# Editing an antibody Fv against ribosomal protein bS16

The target is bacterial small ribosomal subunit protein bS16.

Target sequence: MAVKLRLKRVGARNTPAYRIVATDGRNPRDGRPKEELGTYEPLSKNEPNFSINLERAEYWLSVGAQPSDTVRSFIRKARRASKAADA

Starting Fv, numbered sequentially along each chain: VH: EVQLVESGGGLVKPGGSLRLSCAASGFTVKRNTMHWVRQTPEKRLEWVATIIAESGKTYFPDSVKGRFTISRDNAKNSLYLQMNSLRAEDTAVYYCARGKPLVVGMKNYPMTVWGQGTTVTVSS VL: DIVMTQTPLSLSVTPGQPASISCKSSQRLLEIRGFIGLNWYLQKPGQSPQLLIYYAKYRYSGVPDRFSGSGSGTDFTLKISRVEAEDVGVYYCMQEDQYPYTFGGGTKVEIK

Co-folded model of the target and the binder:
């Protein structure tokens, strides 16, 4: 089963917080991930309200990892930011 | 190819001034956080200045604050360090560096590219 | 200011053997949004510094996998699993947790 890039909840009920993780698709949802790629705090006022190591995310994609829709959106935003800096 | 080339170093008497230049190629200076770091004769590294991508907000350690200014010229794609009221302790090799937020959403800027350095000697 | 203390000051290593470099900060470096502002640089003889490890544990592009970084709080470590001739130089840690940014004093690695 391919690796998945997804959110792992770590926050309290009223304080949603997530880790962005690369994990074996057969692992339990709350199991130990292969790698933590960043964080997501949906209620945060920070812009962006997530952090992601794009280089590590791109590695996992290159070896066939499947991102969730939310993580895919974060990767697209990160790619745009990286292109702007390199321009 | 990403490249940084420093120039403008030389011998200056205490109290004098010197302007260092850093020509960048392969990326746009304005879109990147840029740093100056110096290396003393004892081989210690010391952070000297940062200018933040886009906004141009600047930061300095107390040892140079008020004496040094950092700026950029977007038309020449260049970074500058203006050094005034120079002291013997400012003697060092000065490097410019590109700071890149390798993790999106962070305000830390690891120095991913360094120039070859330019030597400043402050001596009577 | 955060003082960064490296040990040892120098290492002489037989090729193919491991090396370990310690970097200790005078105060706790915070984990912000899952990352710690601690970087490692290598300055090879006659060259400018180059980035090896960013955010305590991530290898920068092009850095061989024999290099690894670890640590949190005040204690950080750079390891080289098998030292090669090209690894000779001075290794510096640097904190970006707060201004002013500060470097460790350096660790010289040599081949014997």
């Amino acid at each position: 089963m391919a690796v998945k890039l997804r959110l792992k909840r770590v926050g309290a009920r009223n304080t949603p917080a997530y880790r962005i993780v690369a994990t074996d698709g057969r692992n339990p949802r709350d199991g130990r991930p292969k790698e933590e790629l960043g964080t997501y705090e949906p209620l945060s006022k920070n812009e962006p309200n997530f952090s992601i190591n794009l280089e590590r995310a791109e590695y996992w994609l290159s070896v066939g990892a499947q991102p969730s829709d939310t993580v895919r959106s974060f990767i697209r935003k990160a790619r745009r930011a990286s292109k702007a800096a390199d321009a | 190819e990403v490249q940084l080339v420093e120039s403008g170093g030389g011998l200056v008497k205490p109290g004098g001034s010197l302007r260092l230049s850093c020509a960048a190629s392969g990326f746009t200076v304005k879109r990147n956080t840029m740093h100056w770091v110096r290396q003393t004769p004892e081989k210690r590294l010391e952070w000297v200045a940062t200018i933040i991508a886009e906004s141009g907000k600047t930061y300095f350690p107390d040892s140079v604050k008020g004496r040094f200014t950092i700026s950029r010229d977007n038309a020449k794609n260049s970074l500058y360090l203006q050094m005034n009221s120079l002291r013997a302790e400012d003697t060092a090799v000065y490097y410019c560096a590109r700071g890149k937020p390798l993790v999106v959403g962070m305000k830390n800027y690891p120095m991913t590219v360094w120039g070859q350095g330019t030597t400043v000697t402050v001596s009577s | 200011d955060i003082v960064m203390t490296q040990t040892p000051l120098s290492l002489s290593v037989t090729p193919g053997q491991p090396a370990s470099i310690s970097c200790k900060s005078s105060q706790r470096l915070l984990e912000i949004r899952g990352f710690i502002g601690l970087n490692w640089y290598l300055q090879k003889p006659g060259q400018s510094p180059q980035l090896l490890i960013y955010y305590a544990k991530y290898r920068y592009s092009g850095v061989p996998d024999r290099f690894s970084g670890s640590g949190s709080g005040t204690d950080f470590t750079l390891k080289i699993s098998r030292v090669e001739a090209e690894d000779v130089g001075v290794y510096y840690c640097m904190q970006e947790d707060q201004y002013p940014y500060t470097f460790g004093g350096g660790t010289k690695v040599e081949i014997k």

All structures and binding outcomes here are computed predictions, not laboratory measurements.

## VL Ser61Arg

VL Ser61Arg, in CDR-L2, leaves predicted binding about the same. Serine only grazes the target's Glu55, while arginine forms a salt bridge with it. The new charge pair brings no clear benefit, so the starting design remains the template, the best design so far and the base for each edit.

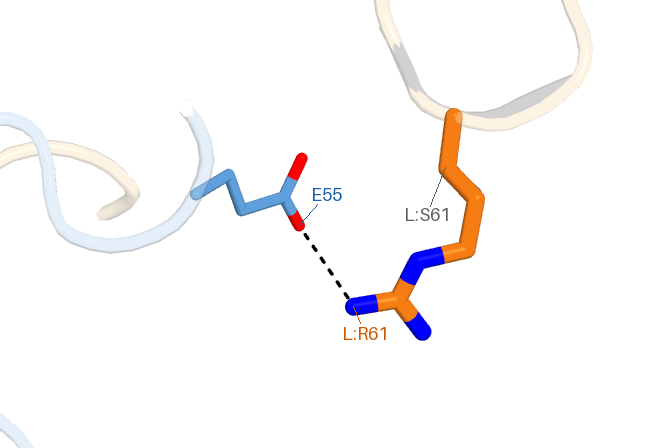
VL Ser61Arg beside target Glu55, with the old side chain in gray, the new one in orange and the target in blue. Each close-up shows one of several predicted models, with close polar atoms joined by dashes; the discussion ignores those that don't recur across predictions.

## VL Tyr58Leu

VL Tyr58Leu is predicted to weaken binding. The CDR-L2 tyrosine rests against target Arg56, whereas leucine just brushes target Asn53, and VL Phe35 loses its own contact with Asn53. A flat aromatic ring probably covers this surface better than a smaller, branched side chain. Tyrosine stays.

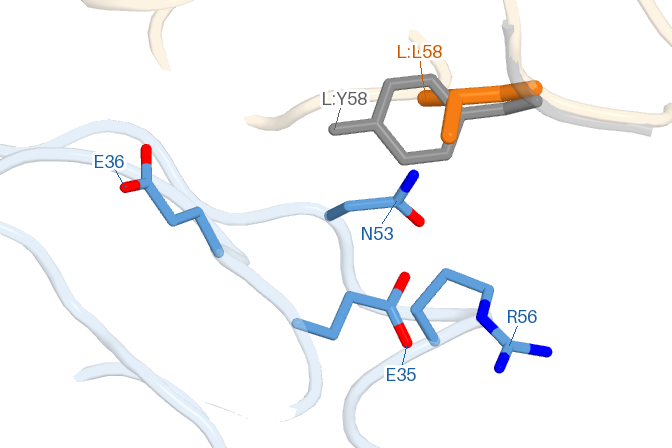
VL Tyr58Leu with target Glu35, Glu36, Asn53 and Arg56.

## VH Val104Asn

VH Val104Asn, in CDR-H3, is a large predicted loss. Valine makes a backbone-to-backbone hydrogen bond with Ile52 in a target strand and sits against Ala78 in a target helix. The candidate cannot be placed reliably on the target, so its contacts are unknown. A polar amide may be a poor match for this nonpolar spot.

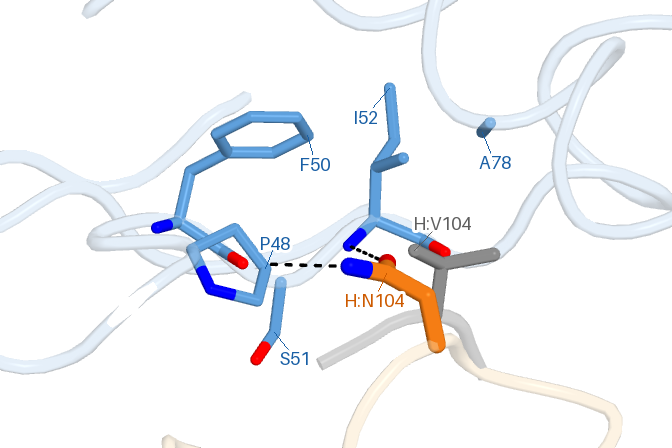
VH Val104Asn with target Pro48, Phe50, Ser51, Ile52 and Ala78.

## VH Gly105Phe

VH Gly105Phe scores far below the template. This CDR-H3 glycine lies at the edge of contact with target Pro48, Phe50 and Ser51, and with phenylalanine the binding arrangement becomes uncertain. There may be no room for a ring, or the loop may need a backbone shape that glycine adopts more easily.

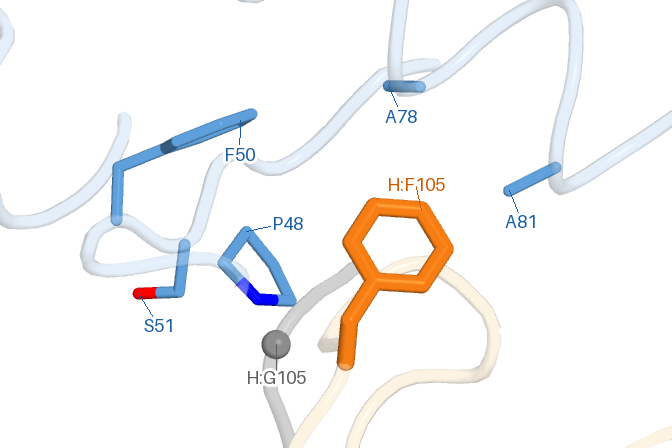
VH Gly105Phe with target Pro48, Phe50, Ser51, Ala78 and Ala81.

## VL Tyr54Ala

VL Tyr54Ala is computed to be strongly unfavorable. Although it belongs to the framework, this tyrosine hydrogen-bonds to target Asn53 and Glu55 and leans against Asn53. Alanine has neither the ring nor the hydroxyl, which plausibly explains why the candidate has no dependable modelled complex.

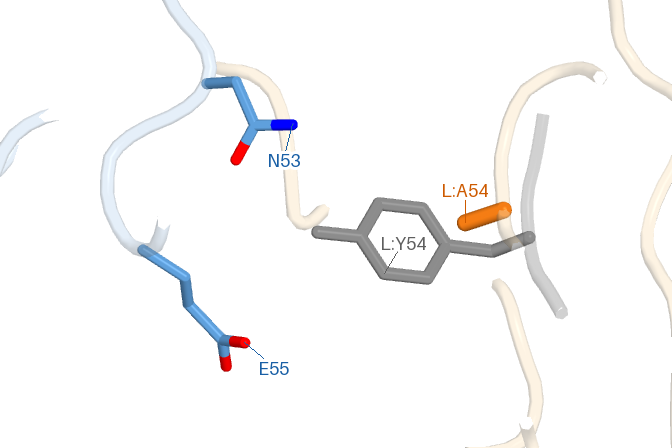
VL Tyr54Ala with target Asn53 and Glu55.

## VL Tyr60Arg

VL Tyr60Arg is predicted to strengthen binding. The CDR-L2 tyrosine has no consistent contact with the target, but arginine lies along target Glu55 and forms a salt bridge with it. VL Ser61 also gains a backbone hydrogen bond to that glutamate. Position 60 seems a better place than 61 from which to offer Glu55 a positive charge. This candidate becomes the template.

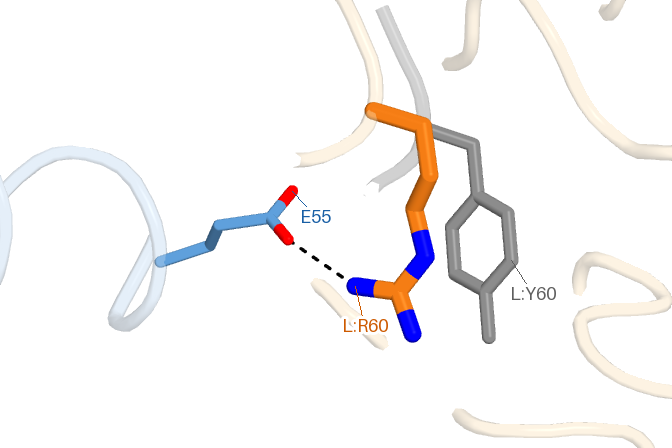
VL Tyr60Arg with target Glu55.

## VH Leu102Phe

VH Leu102Phe, in CDR-H3, ranks lower than the new template. Leucine only skims target Ile52, Asn53 and Leu54. Phenylalanine settles against target Glu55, and VH Val104 picks up target Ala81.

However, two backbone hydrogen bonds disappear, from VH Val104 to target Ile52 and from VH Thr28 to target Ala87, as does the packing of VH Asn32 against target Ala85. The ring may earn its contact by pushing the rest out of alignment. Leucine stays.

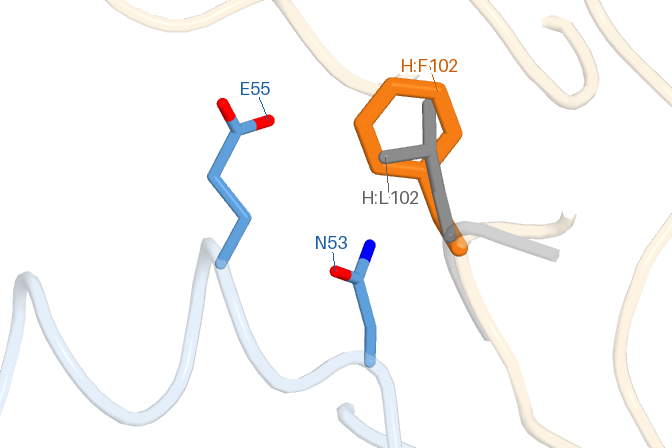
VH Leu102Phe with target Asn53 and Glu55.

## VH Gly26Lys

VH Gly26Lys, in CDR-H1, scores about level with the template. Both glycine and lysine make only glancing contact with target Asp86. No salt bridge appears despite the opposite charges, and the edit is not kept.

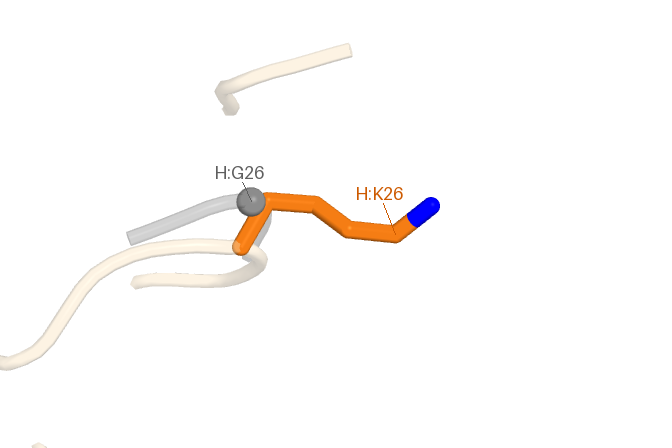
VH Gly26Lys, with no target residue near enough to draw.

## VH Tyr109His

VH Tyr109His is a predicted gain. Neither residue at this CDR-H3 position touches the target consistently. Elsewhere, VH Arg98 gains a hydrogen bond to the backbone of target Ala85, and VH Pro101 comes to rest against the same alanine. The effect looks indirect, perhaps because the smaller ring lets the loop sit differently. His109 joins VL Arg60 in the template.

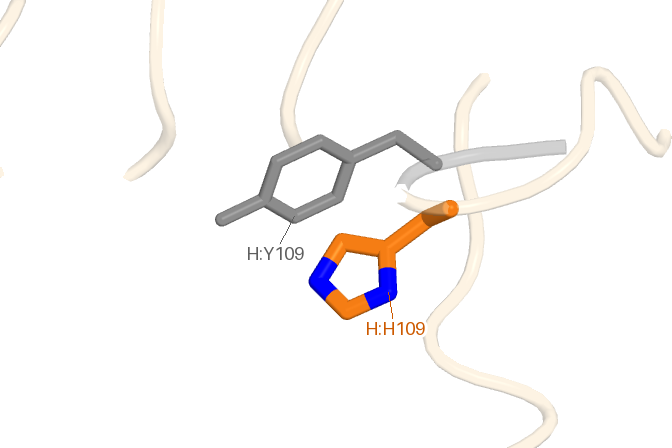
VH Tyr109His, with no target residue close enough to appear.

## VL Arg60Phe

VL Arg60Phe is computed to be unfavorable. Arginine's salt bridge and packing with target Glu55 give way to a faint touch, and VL Ser61 no longer sits snugly against that glutamate. With both tyrosine and phenylalanine ranking below arginine, this position appears to prefer a flexible, positive side chain to an aromatic one. Arginine stays.

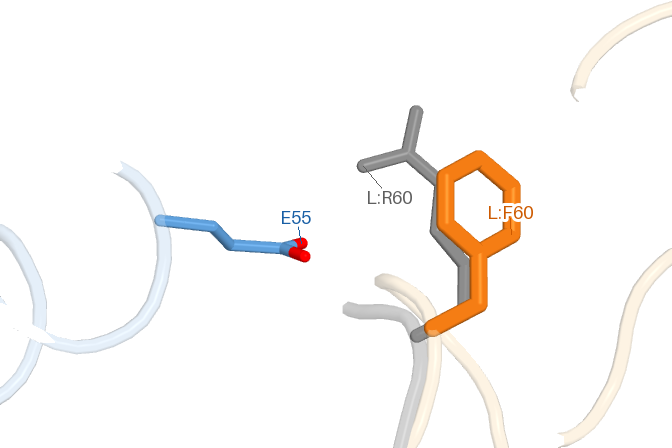
VL Arg60Phe with target Glu55.

## VH Val103Leu

VH Val103Leu is predicted to weaken binding sharply. Both residues sit against target Asn53, so the contacts do not explain the loss. Leucine is longer and branches farther from the backbone than valine, which could matter in a closely fitted stretch of CDR-H3.

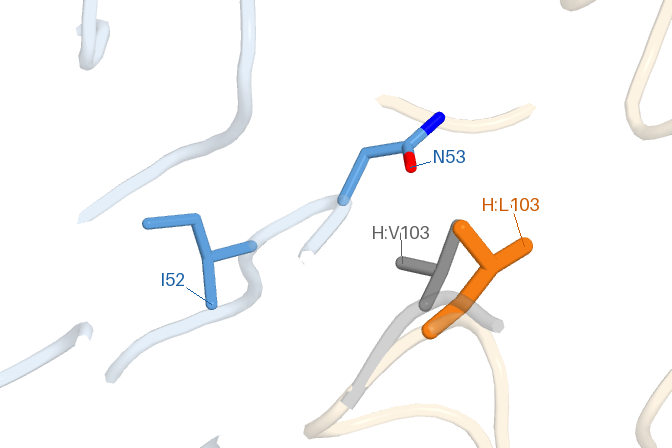
VH Val103Leu with target Ile52 and Asn53.

## VH Leu102Asn

VH Leu102Asn makes little difference to predicted binding. In the current template, the leucine's backbone hydrogen-bonds to that of target Leu54, and asparagine preserves this link. VH Lys100 gains a hydrogen bond to target Ser82, while VH Asn32 loses its packing against target Ala85 and VL Arg60 its salt bridge to target Glu55. These changes may roughly cancel. The template keeps leucine.

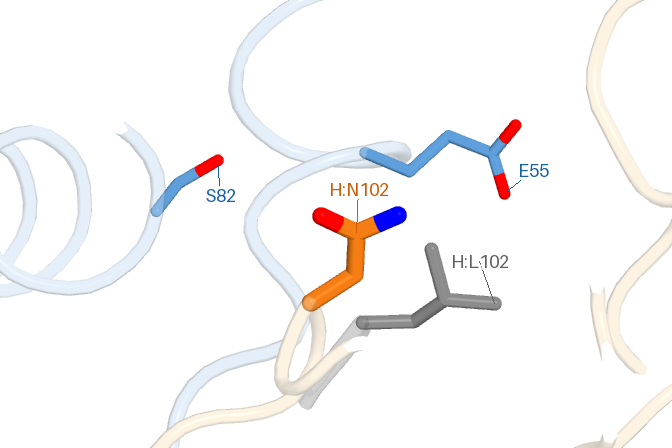
VH Leu102Asn with target Glu55 and Ser82.

## VH Gly26His

VH Gly26His ranks alongside the template. Histidine, like glycine and lysine, stays on the fringe of target Asp86, which suggests that this position contributes little to the interface. Glycine stays.

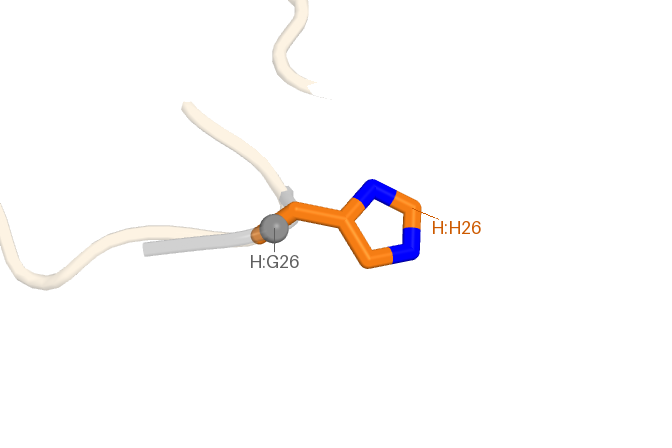
VH Gly26His, with no target residue within drawing range.

## VH Val103Trp

VH Val103Trp ranks far lower than the template. Tryptophan keeps the contact with target Asn53 and adds a hydrogen bond to it, and VH Val104 gains contact with target Phe50. Yet target Ala85 loses both its packing with VH Asn32 and its hydrogen bond from VH Arg98. Given the leucine result, a likely reading is that position 103 has little room for anything larger than valine.

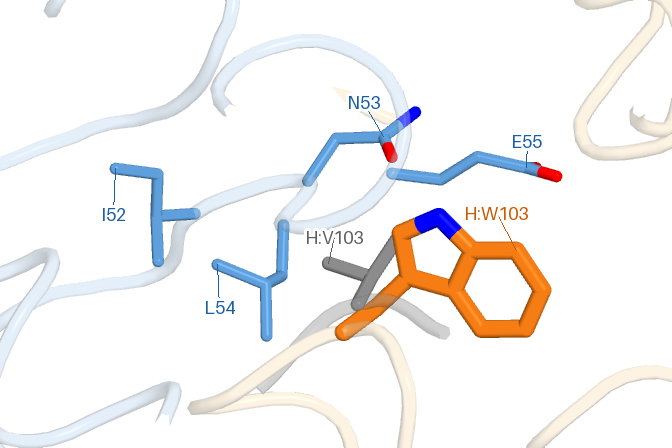
VH Val103Trp with target Ile52, Asn53, Leu54 and Glu55.

## VH Lys100Tyr

VH Lys100Tyr, in CDR-H3, is computed to be favorable. Lysine forms a salt bridge with target Asp86, whereas tyrosine hydrogen-bonds to it and lies against it. VH Arg31 gains contact with target Ala87 and VH Leu102 with target Glu55, though VH Phe27 loses its packing against Asp86.

Since VH Arg98 already pairs with that aspartate, a ring with a hydroxyl may be more useful here than another positive charge. The edit is kept.

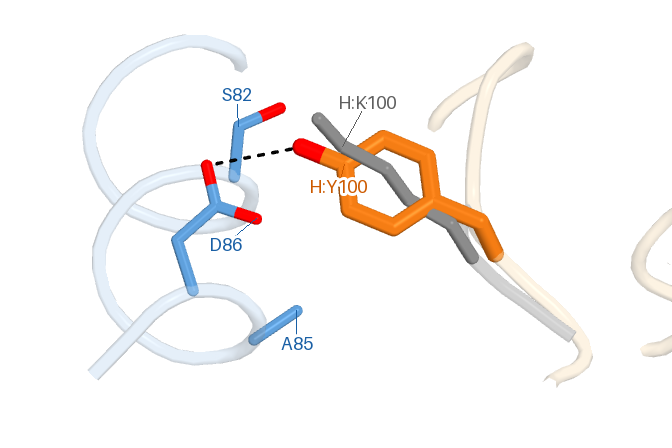
VH Lys100Tyr with target Ser82, Ala85 and Asp86.

## VL Tyr60Arg, VH Tyr109His and VH Lys100Tyr together

The best design carries these three edits. It ranks far higher than the starting Fv, and its interface is predicted with confidence.

Final sequence: VH: EVQLVESGGGLVKPGGSLRLSCAASGFTVKRNTMHWVRQTPEKRLEWVATIIAESGKTYFPDSVKGRFTISRDNAKNSLYLQMNSLRAEDTAVYYCARGYPLVVGMKNHPMTVWGQGTTVTVSS VL: DIVMTQTPLSLSVTPGQPASISCKSSQRLLEIRGFIGLNWYLQKPGQSPQLLIYYAKYRRSGVPDRFSGSGSGTDFTLKISRVEAEDVGVYYCMQEDQYPYTFGGGTKVEIK

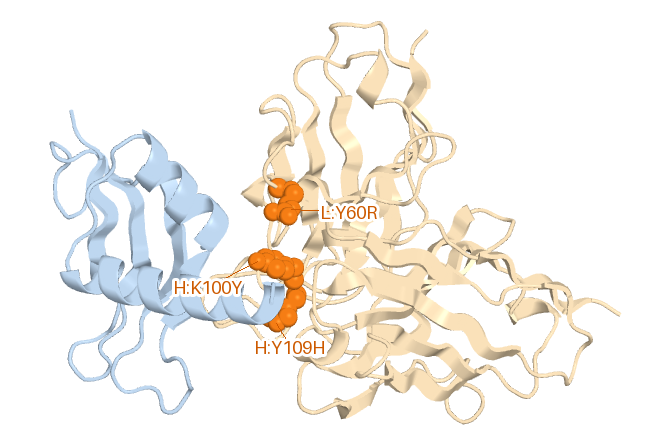
The final complex, with the target in pale blue, the binder in pale orange and the edited side chains as orange spheres.

## What bS16 wants from a binder

Along target Ile52 to Leu54, the predictions favor a CDR-H3 that pairs backbone to backbone through VH positions 102 and 104. They favor compact valines at VH 103 and 104, the latter facing target Ala78 and Ala81, and glycine at VH 105. VH 102 accepts leucine or asparagine.

Around target Asn53 and Glu55, they favor tyrosine at VL 54 for packing and hydrogen bonds, and arginine at VL 60 for its reach and charge. Tyrosine is also preferred at VL 58, where it ends up against target Glu35 and Glu36. VL Glu31, Arg33 and Phe35 extend the modelled interface, but no candidate tests them.

At the target's C-terminus, Ala85 to Ala87, the predictions favor tyrosine at VH 100, alongside the unedited VH Thr28, Arg31, Asn32, Arg98 and Pro101. Histidine at VH 109 seems to help from a distance.

The edits to avoid, by these predictions, are extra bulk at VH 102, 103 or 105, a polar amide at VH 104, an aromatic ring at VL 60, and trimming the tyrosines at VL 54 or 58. A new hydrogen bond or salt bridge does not guarantee a predicted gain, so each is best judged together with what changes across the rest of the interface.